Scientist: The target is ribosomal RNA large subunit methyltransferase H from Bacillota.

Target sequence: MKINIVAVGRLKEKFWEDAVKEYTKWLEKYCECRVIEIPDGRTPEAEGIEIKKKVSGCVIACDVQGKLISSEDLADMIDKKASAGKSELTFLIGGSEGLSAEVKNLAEEKISFGRATFPHRMMRAILCEQIYRAFTILHHTPYHK

Starting binder: GEEEEEEELTPEQVEREVDRLMRVLTVAFRLAKKESEETGDDAYLENFLKFLKKLVANVPPQMREPLKEEIKKMIKEIMQ

The predicted pose of the binder on its target:
Amino acid sequence: MKINIVAVGRLKEKFWEDAVKEYTKWLEKYCECRVIEIPDGRTPEAEGIEIKKKVSGCVIACDVQGKLISSEDLADMIDKKASAGKSELTFLIGGSEGLSAEVKNLAEEKISFGRATFPHRMMRAILCEQIYRAFTILHHTPYHK
Amino acid sequence: GEEEEEEELTPEQVEREVDRLMRVLTVAFRLAKKESEETGDDAYLENFLKFLKKLVANVPPQMREPLKEEIKKMIKEIMQ
């Protein structure tokens, strides 16, 4: 299975860069994982043009207004997409102003990990951790507990 | 299950969102501390601690005390 994470903006803090690298290394046990960074644009619409060039497979938008999901829900979604023959998933994270409406409309799913507005630079690490957690649920590895 | 929750955070949501934060904060803190020890430069660790202050101030009120408590536990564990 291939997992792409397309995220807008640079991680300015080294500790977030290192955390994302750590999680993508852990993910190598379960999938081919790629993190694709889109440069900050003037608007979400400008960023959306670049995002569209990088999407592949089934598109899942991470949006604070999306459907609130549990870790079990994410695991179930990944499993269902794989069983339906969708072996490549692309997760999208917008910049500080979010994803454009056009980009959200490309998404087959719109999901949220919480209603609290987290700093957008944390979202990449949170997403990586949640995807890792989902695979540990599917593989019955004692991490999620 | 609850498929859509667009209002006030429930106690279950608070617990879940704090846990999600703490998982990544713990990894980031350990990495920042390791960087400081390897380089002799505390700048990254100091920046992380500043980030924690701002994070606690900016989360919803329902999350503040639970998050403060988890952060205290994390710091004690990692700094000992």

Colleague: All structures and effects on binding here are computed estimates, untested by experiment.

Scientist: The first design combines R20A and F51L. What do the original residues touch?

Colleague: On the binder's first helix, R20 hydrogen-bonds to the target's Q130 and the backbone of I69 and F113. On its second, F51 rests against the target's F15, W16, P119 and M122. Predicted binding is reduced. Alanine loses those hydrogen bonds, and leucine reaches only F15 and W16. Either loss could be responsible.

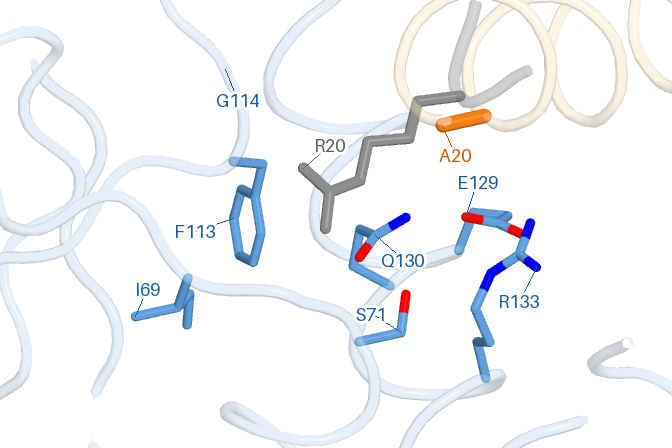
R20A near the target's F113 and Q130, with the old side chain gray, the new one orange and target residues blue. In every panel, a dashed line is a polar contact in that particular model; only those that persist from model to model count as bonds in the text.

Scientist: Back on the starting binder, what about L21I, where leucine touches the target's F118 and M122?

Colleague: Predicted affinity is essentially unchanged. Isoleucine meets the same residues, so this hydrophobic patch seems indifferent to where the side chain branches.

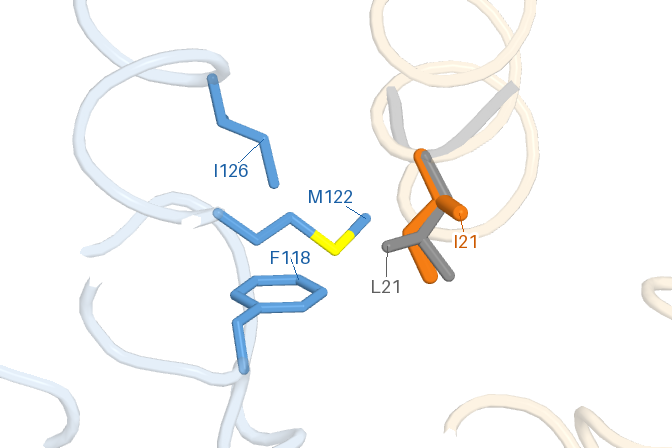
L21I beside the target's F118, M122 and I126.

Scientist: And L31F, farther along the first helix?

Colleague: L31 touches only the target's D18. The mutation is expected to enhance affinity, making this the best design so far. The ring spreads across the target's F15, D18, A19 and E22, and the binder's A32 now meets F15. A broad, flat side chain probably covers more of this target helix, including the carbon portions of its acidic residues.

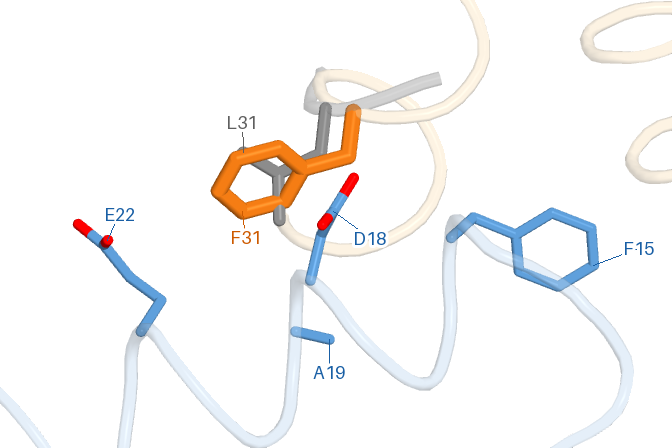
L31F with the target's F15, D18, A19 and E22.

Scientist: With F31 kept, what does R20K do?

Colleague: Here R20 lies against the target's F113 and Q130, hydrogen-bonding to the F113 backbone. The lysine version is a better predicted binder and becomes the best design so far. It keeps that bond but leaves Q130, while the binder's E17 gains a bond to the target's A116 backbone. Unlike alanine, lysine can still reach a backbone carbonyl, and its slimmer tip may let neighbors settle.

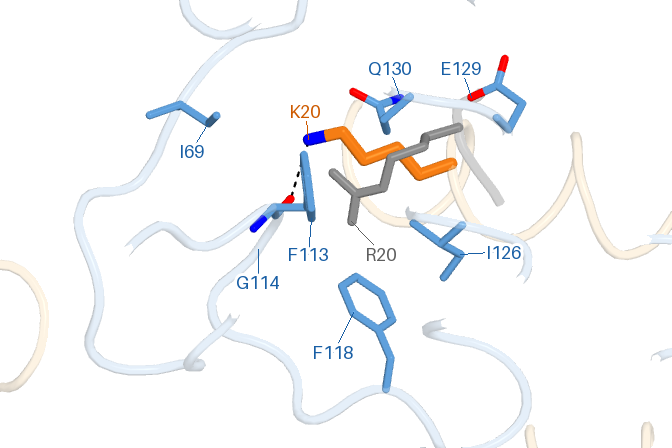
R20K among the target's I69, F113, G114 and Q130.

Scientist: Building on F31 and K20, how about E4D?

Colleague: E4 sits in the binder's opening loop and has no lasting contact with the target. The mutation is predicted to be tolerated, with no gain. Aspartate keeps the charge and also stays clear of the interface.

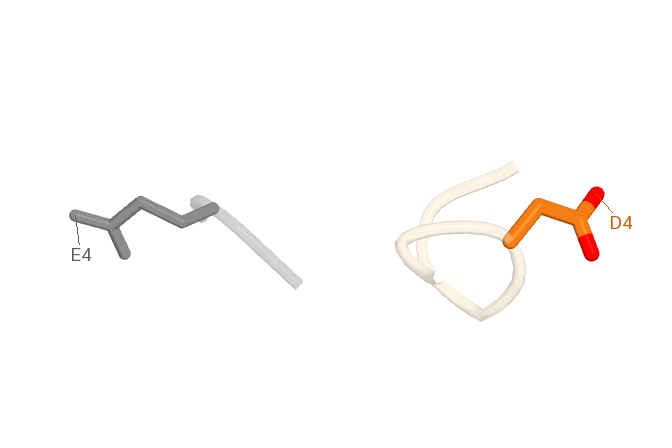
E4D, with the old binder laid onto the new pose and no target residue near enough to draw.

Scientist: What happens with F48W on the second helix, where phenylalanine leans on the target's F15?

Colleague: Predicted binding stays about level, so F48 remains. Tryptophan also touches just F15, suggesting that the larger ring finds no additional surface to cover.

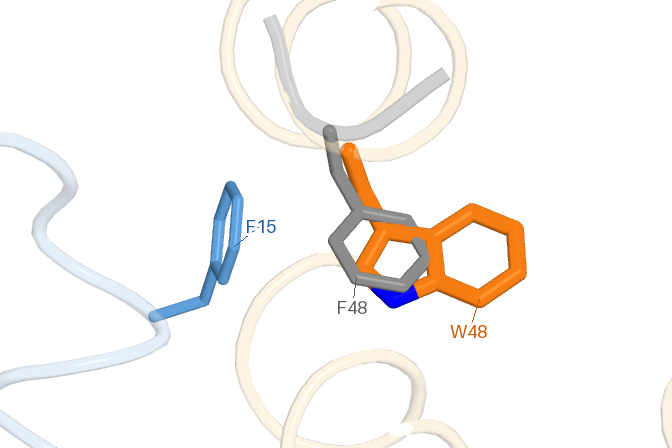
F48W next to the target's F15.

Scientist: Suppose A28Y is paired with F51L.

Colleague: The binder's A28 nestles against the target's F15 and W16, while F51 contacts W16, P119 and M122. Predicted affinity falls sharply, and the binder can't be placed reliably on the target. Tyrosine may be too bulky for the alanine's space, and leucine may underfill the neighboring site, but their effects aren't separable.

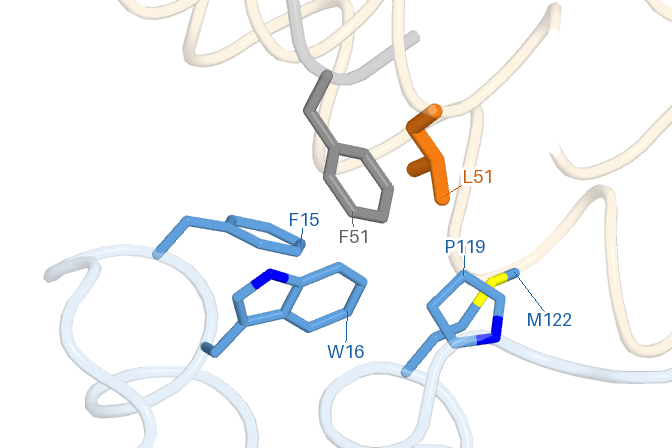
F51L with the target's F15, W16, P119 and M122.

Scientist: What about E17K together with P60R?

Colleague: E17, on the binder's first helix, touches the target's G114 and hydrogen-bonds to the backbone of R115 and A116. P60, in a binder loop, rests on A116. This pair is predicted to be severely damaging, leaving no trustworthy binding arrangement to inspect. Lysine cannot accept hydrogen bonds from backbone amides as glutamate does, and both mutations add positive charge near the target's R115. Either might contribute.

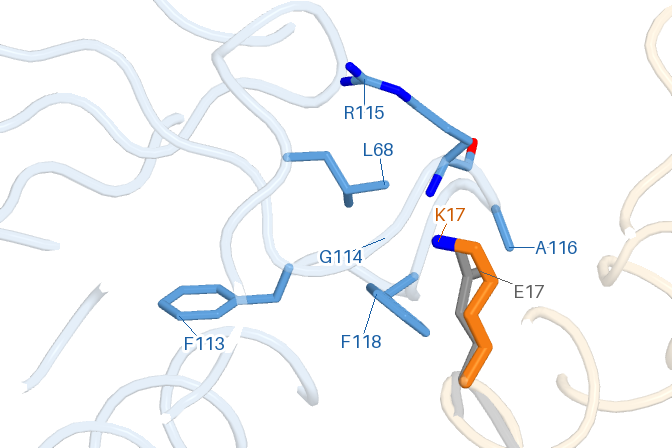
E17K near the target's G114, R115 and A116, with the variant laid onto the earlier design's pose.

Scientist: The binder's E35 forms a salt bridge with the target's K14 but also lies near the acidic D18. How does E35I fare?

Colleague: It is expected to reduce affinity greatly. Isoleucine touches the target's K14 and F15 but forms no salt bridge, and the binder's distant E17 loses its bond to the A116 backbone. This charged edge probably suits a residue that can pair with a charge. Isoleucine's branching also makes it a less natural helix former.

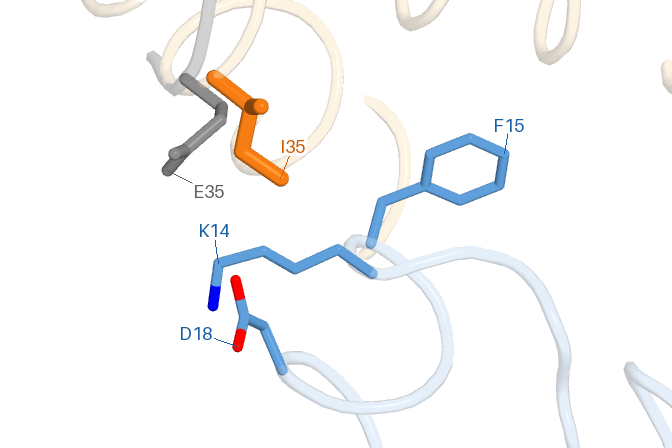
E35I beside the target's K14, F15 and D18.

Scientist: And E17L with A28L?

Colleague: Those replace the glutamate bonded to the target's R115 and A116 backbone and the alanine against its F15 and W16. The result is a much poorer predicted binder. L17 touches the target's G114 and F118 without hydrogen bonding. L28 additionally reaches A19, but the binder's V24 and L25 both lose the target's W16. Extra bulk at 28 may prop the helix away, though the missing bonds could matter as much.

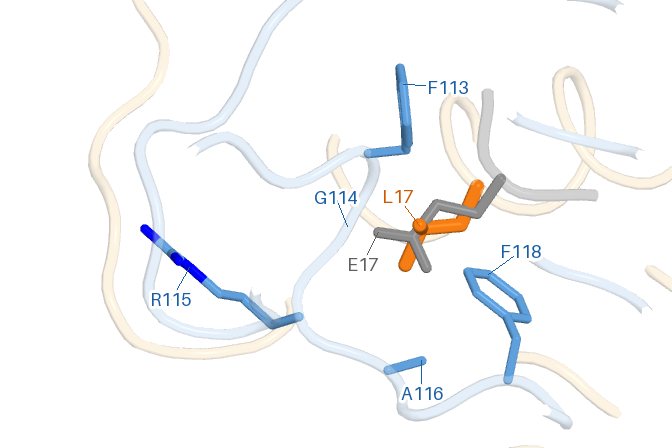
E17L along the target's F113 to F118 loop.

Scientist: What if E17Q alone replaces that hydrogen-bonding glutamate?

Colleague: Predicted binding is reduced. Glutamine still touches the target's G114, but the bonds to R115 and A116 disappear. New polar contacts, including one from the binder's K20 to the target's I69 backbone, apparently don't compensate. A neutral amide may hold this loop less reliably than a carboxylate.

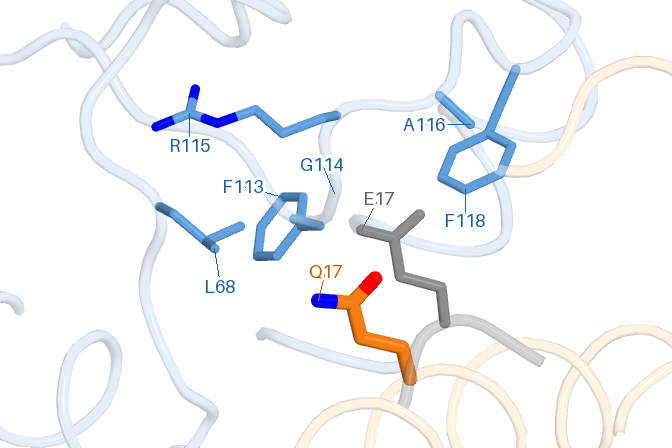
E17Q near the target's G114, R115 and A116.

Scientist: How about P60Y, at the binder proline that meets the target's A116?

Colleague: Predicted affinity falls. Despite its size, tyrosine makes no consistent contact with the target. Proline probably supplies both a compact contact and a constraint on the binder's loop.

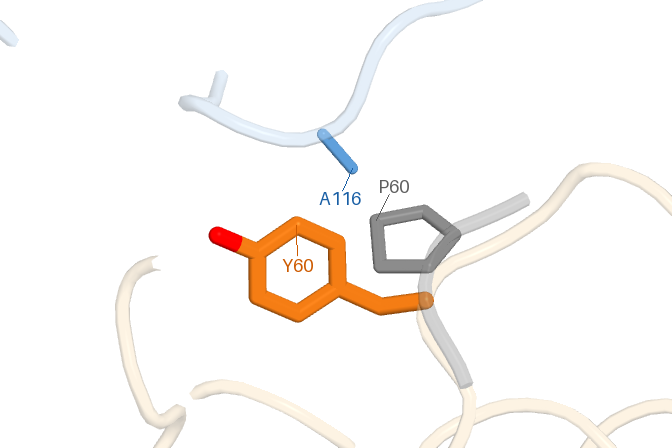
P60Y near the target's A116.

Scientist: What comes of combining L21A and L52A?

Colleague: The binder's L21 touches the target's F118 and M122, whereas L52, on the second helix, is away from the interface. The pair is predicted to be advantageous and becomes the best design so far. A21 retains only F118, and A52 remains out of contact. However, the binder's V59 now meets the target's F118, E17 rests against A116, and F31 regains F15, which it had left when K20 came in. Smaller side chains may let the helices sit differently, though neither mutation can take the credit alone.

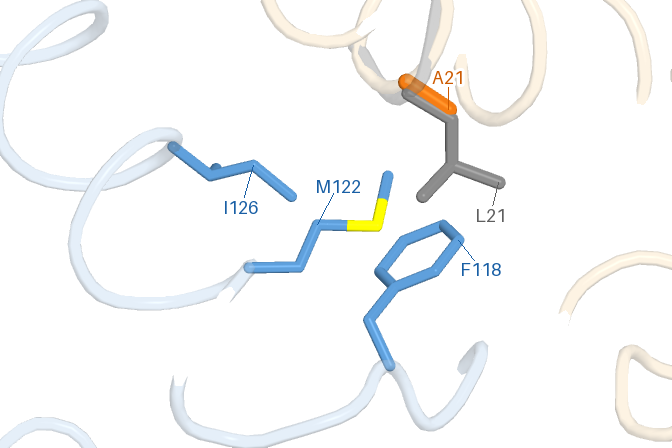
L21A with the target's F118, M122 and I126.

Scientist: Carrying both alanines forward with F31 and K20, what does E3A do?

Colleague: E3 lies in the binder's opening loop, apart from the target. There is no appreciable change in predicted binding. Alanine doesn't engage the target either, so that charge seems dispensable.

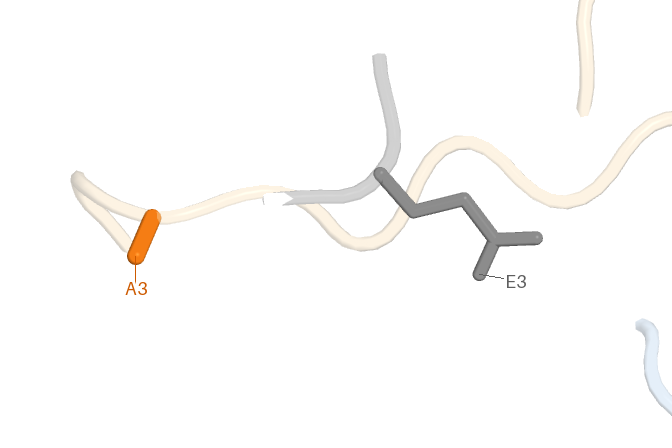
E3A, with the old binder laid onto the new pose and no target residue within drawing range.

Scientist: And E17Q combined with Y44P?

Colleague: E17 now touches the target's G114 and A116 and still bonds to the R115 and A116 backbone. Y44, on the binder's second helix, lies against the target's K14. The combination is predicted to be tolerated, but isn't carried forward. Glutamine keeps the A116 bond this time, perhaps explaining the difference from E17Q alone. Proline only grazes the target's F15, and the binder's E35 salt bridge and K20 backbone bond are lost. The contacts don't explain why that costs so little.

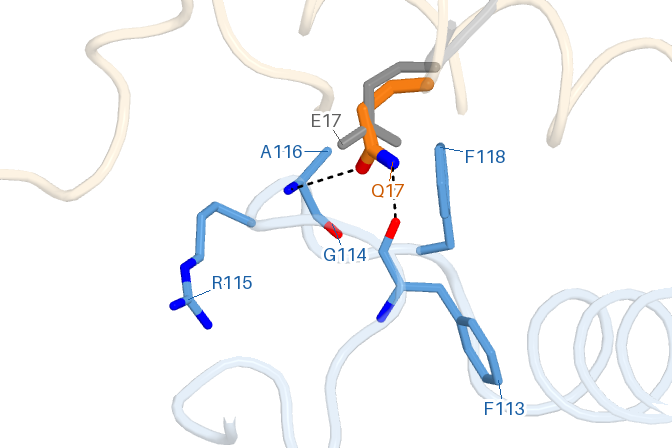
E17Q against the target's G114, R115 and A116.

Scientist: What about reversing a charge with E35R, where the binder's glutamate pairs with the target's K14?

Colleague: Predicted affinity holds roughly steady, and E35 stays. Arginine forms a salt bridge with the target's D18 while sitting near the like-charged K14, mirroring glutamate's situation. Either charge finds a partner here, which may be what isoleucine lacks.

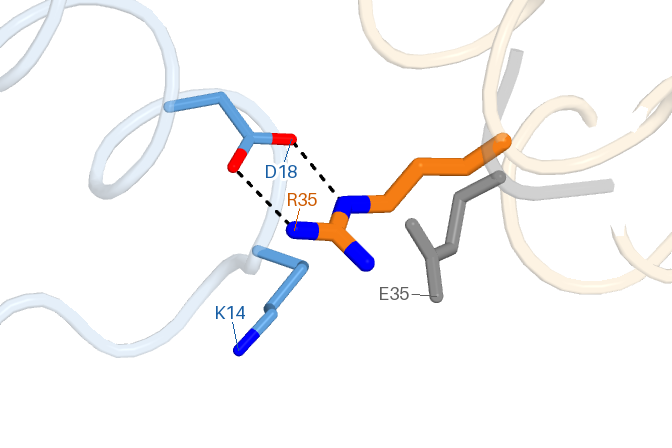
E35R with the target's K14 and D18.

Scientist: The binder's A21 touches the target's F118. What does A21M do?

Colleague: It is neither a better nor a poorer predicted binder, so alanine remains. Methionine adds the target's M122, but the binder's V59 and M63 lose F118. That looks like an even trade, and it cautions against attributing the earlier gain simply to a small residue at 21.

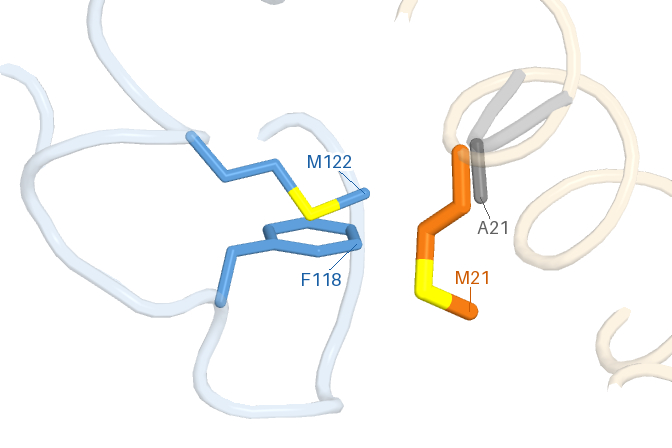
A21M beside the target's F118 and M122.

Scientist: And E17W, replacing the glutamate that bonds to the target's R115 and A116 backbone?

Colleague: Predicted binding is about unchanged. Tryptophan covers the target's G114, A116 and F118, and a hydrogen bond to the A116 backbone survives. Meanwhile the binder's A21 and V59 lose F118, and K20 loses its F113 bond. The ring's coverage plausibly offsets those losses.

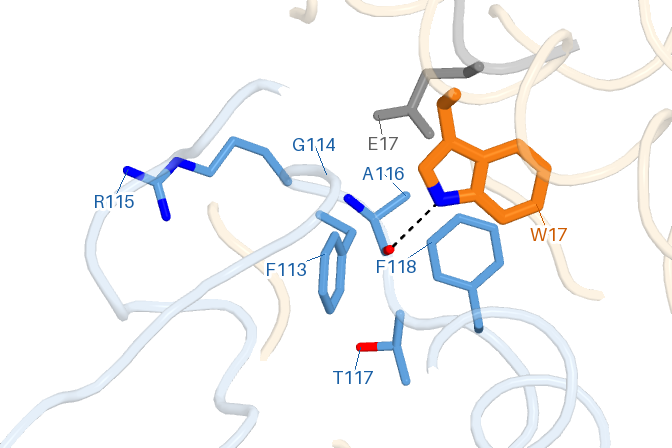
E17W along the target's F113 to F118 loop.

Scientist: Which design comes out best overall?

Colleague: The one carrying R20K, L21A, L31F and L52A. It is a far better predicted binder than the start, with a confidently modeled interface.

Final binder: GEEEEEEELTPEQVEREVDKAMRVLTVAFRFAKKESEETGDDAYLENFLKFAKKLVANVPPQMREPLKEEIKKMIKEIMQ

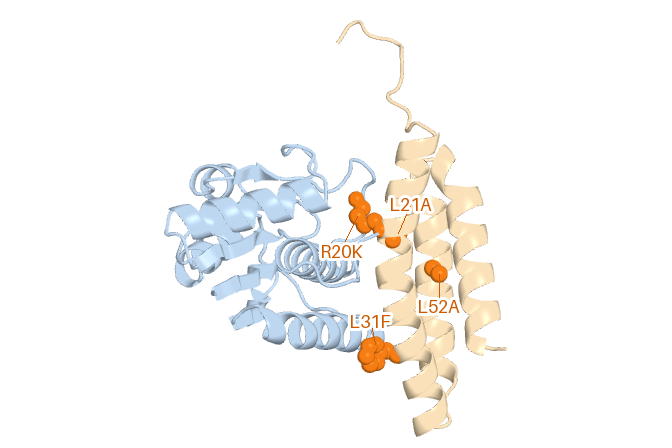
The final complex, with the target pale blue, the binder pale orange and side chains that differ from the start as orange spheres.

Scientist: So what does this target want from a binder?

Colleague: The predictions favor a hydrophobic center, with the binder's V24, L25, A28, F48, F51 and L55 covering the target's surface around F15, W16, P119 and M122. An aromatic ring at binder position 31 extends that coverage to A19 and E22. Keeping 28 small and 51 aromatic looks prudent, although both are changed only in pairs. Position 21 accepts several nonpolar sizes, and the best design has alanine both there and at 52.

At the target's F113 to A116 loop, the predictions favor backbone hydrogen bonds, with lysine at binder position 20 and glutamate at 17. Glutamine and tryptophan are tolerated at 17 in designs that preserve the A116 bond. At the opposite edge, position 35 suits either charge, facing the target's K14 and D18.

The things to avoid are isoleucine at 35, replacing the loop proline at 60, and mutations at 17 that give up the backbone bonding. Changes at positions 3 and 4, away from the interface, bring no predicted benefit.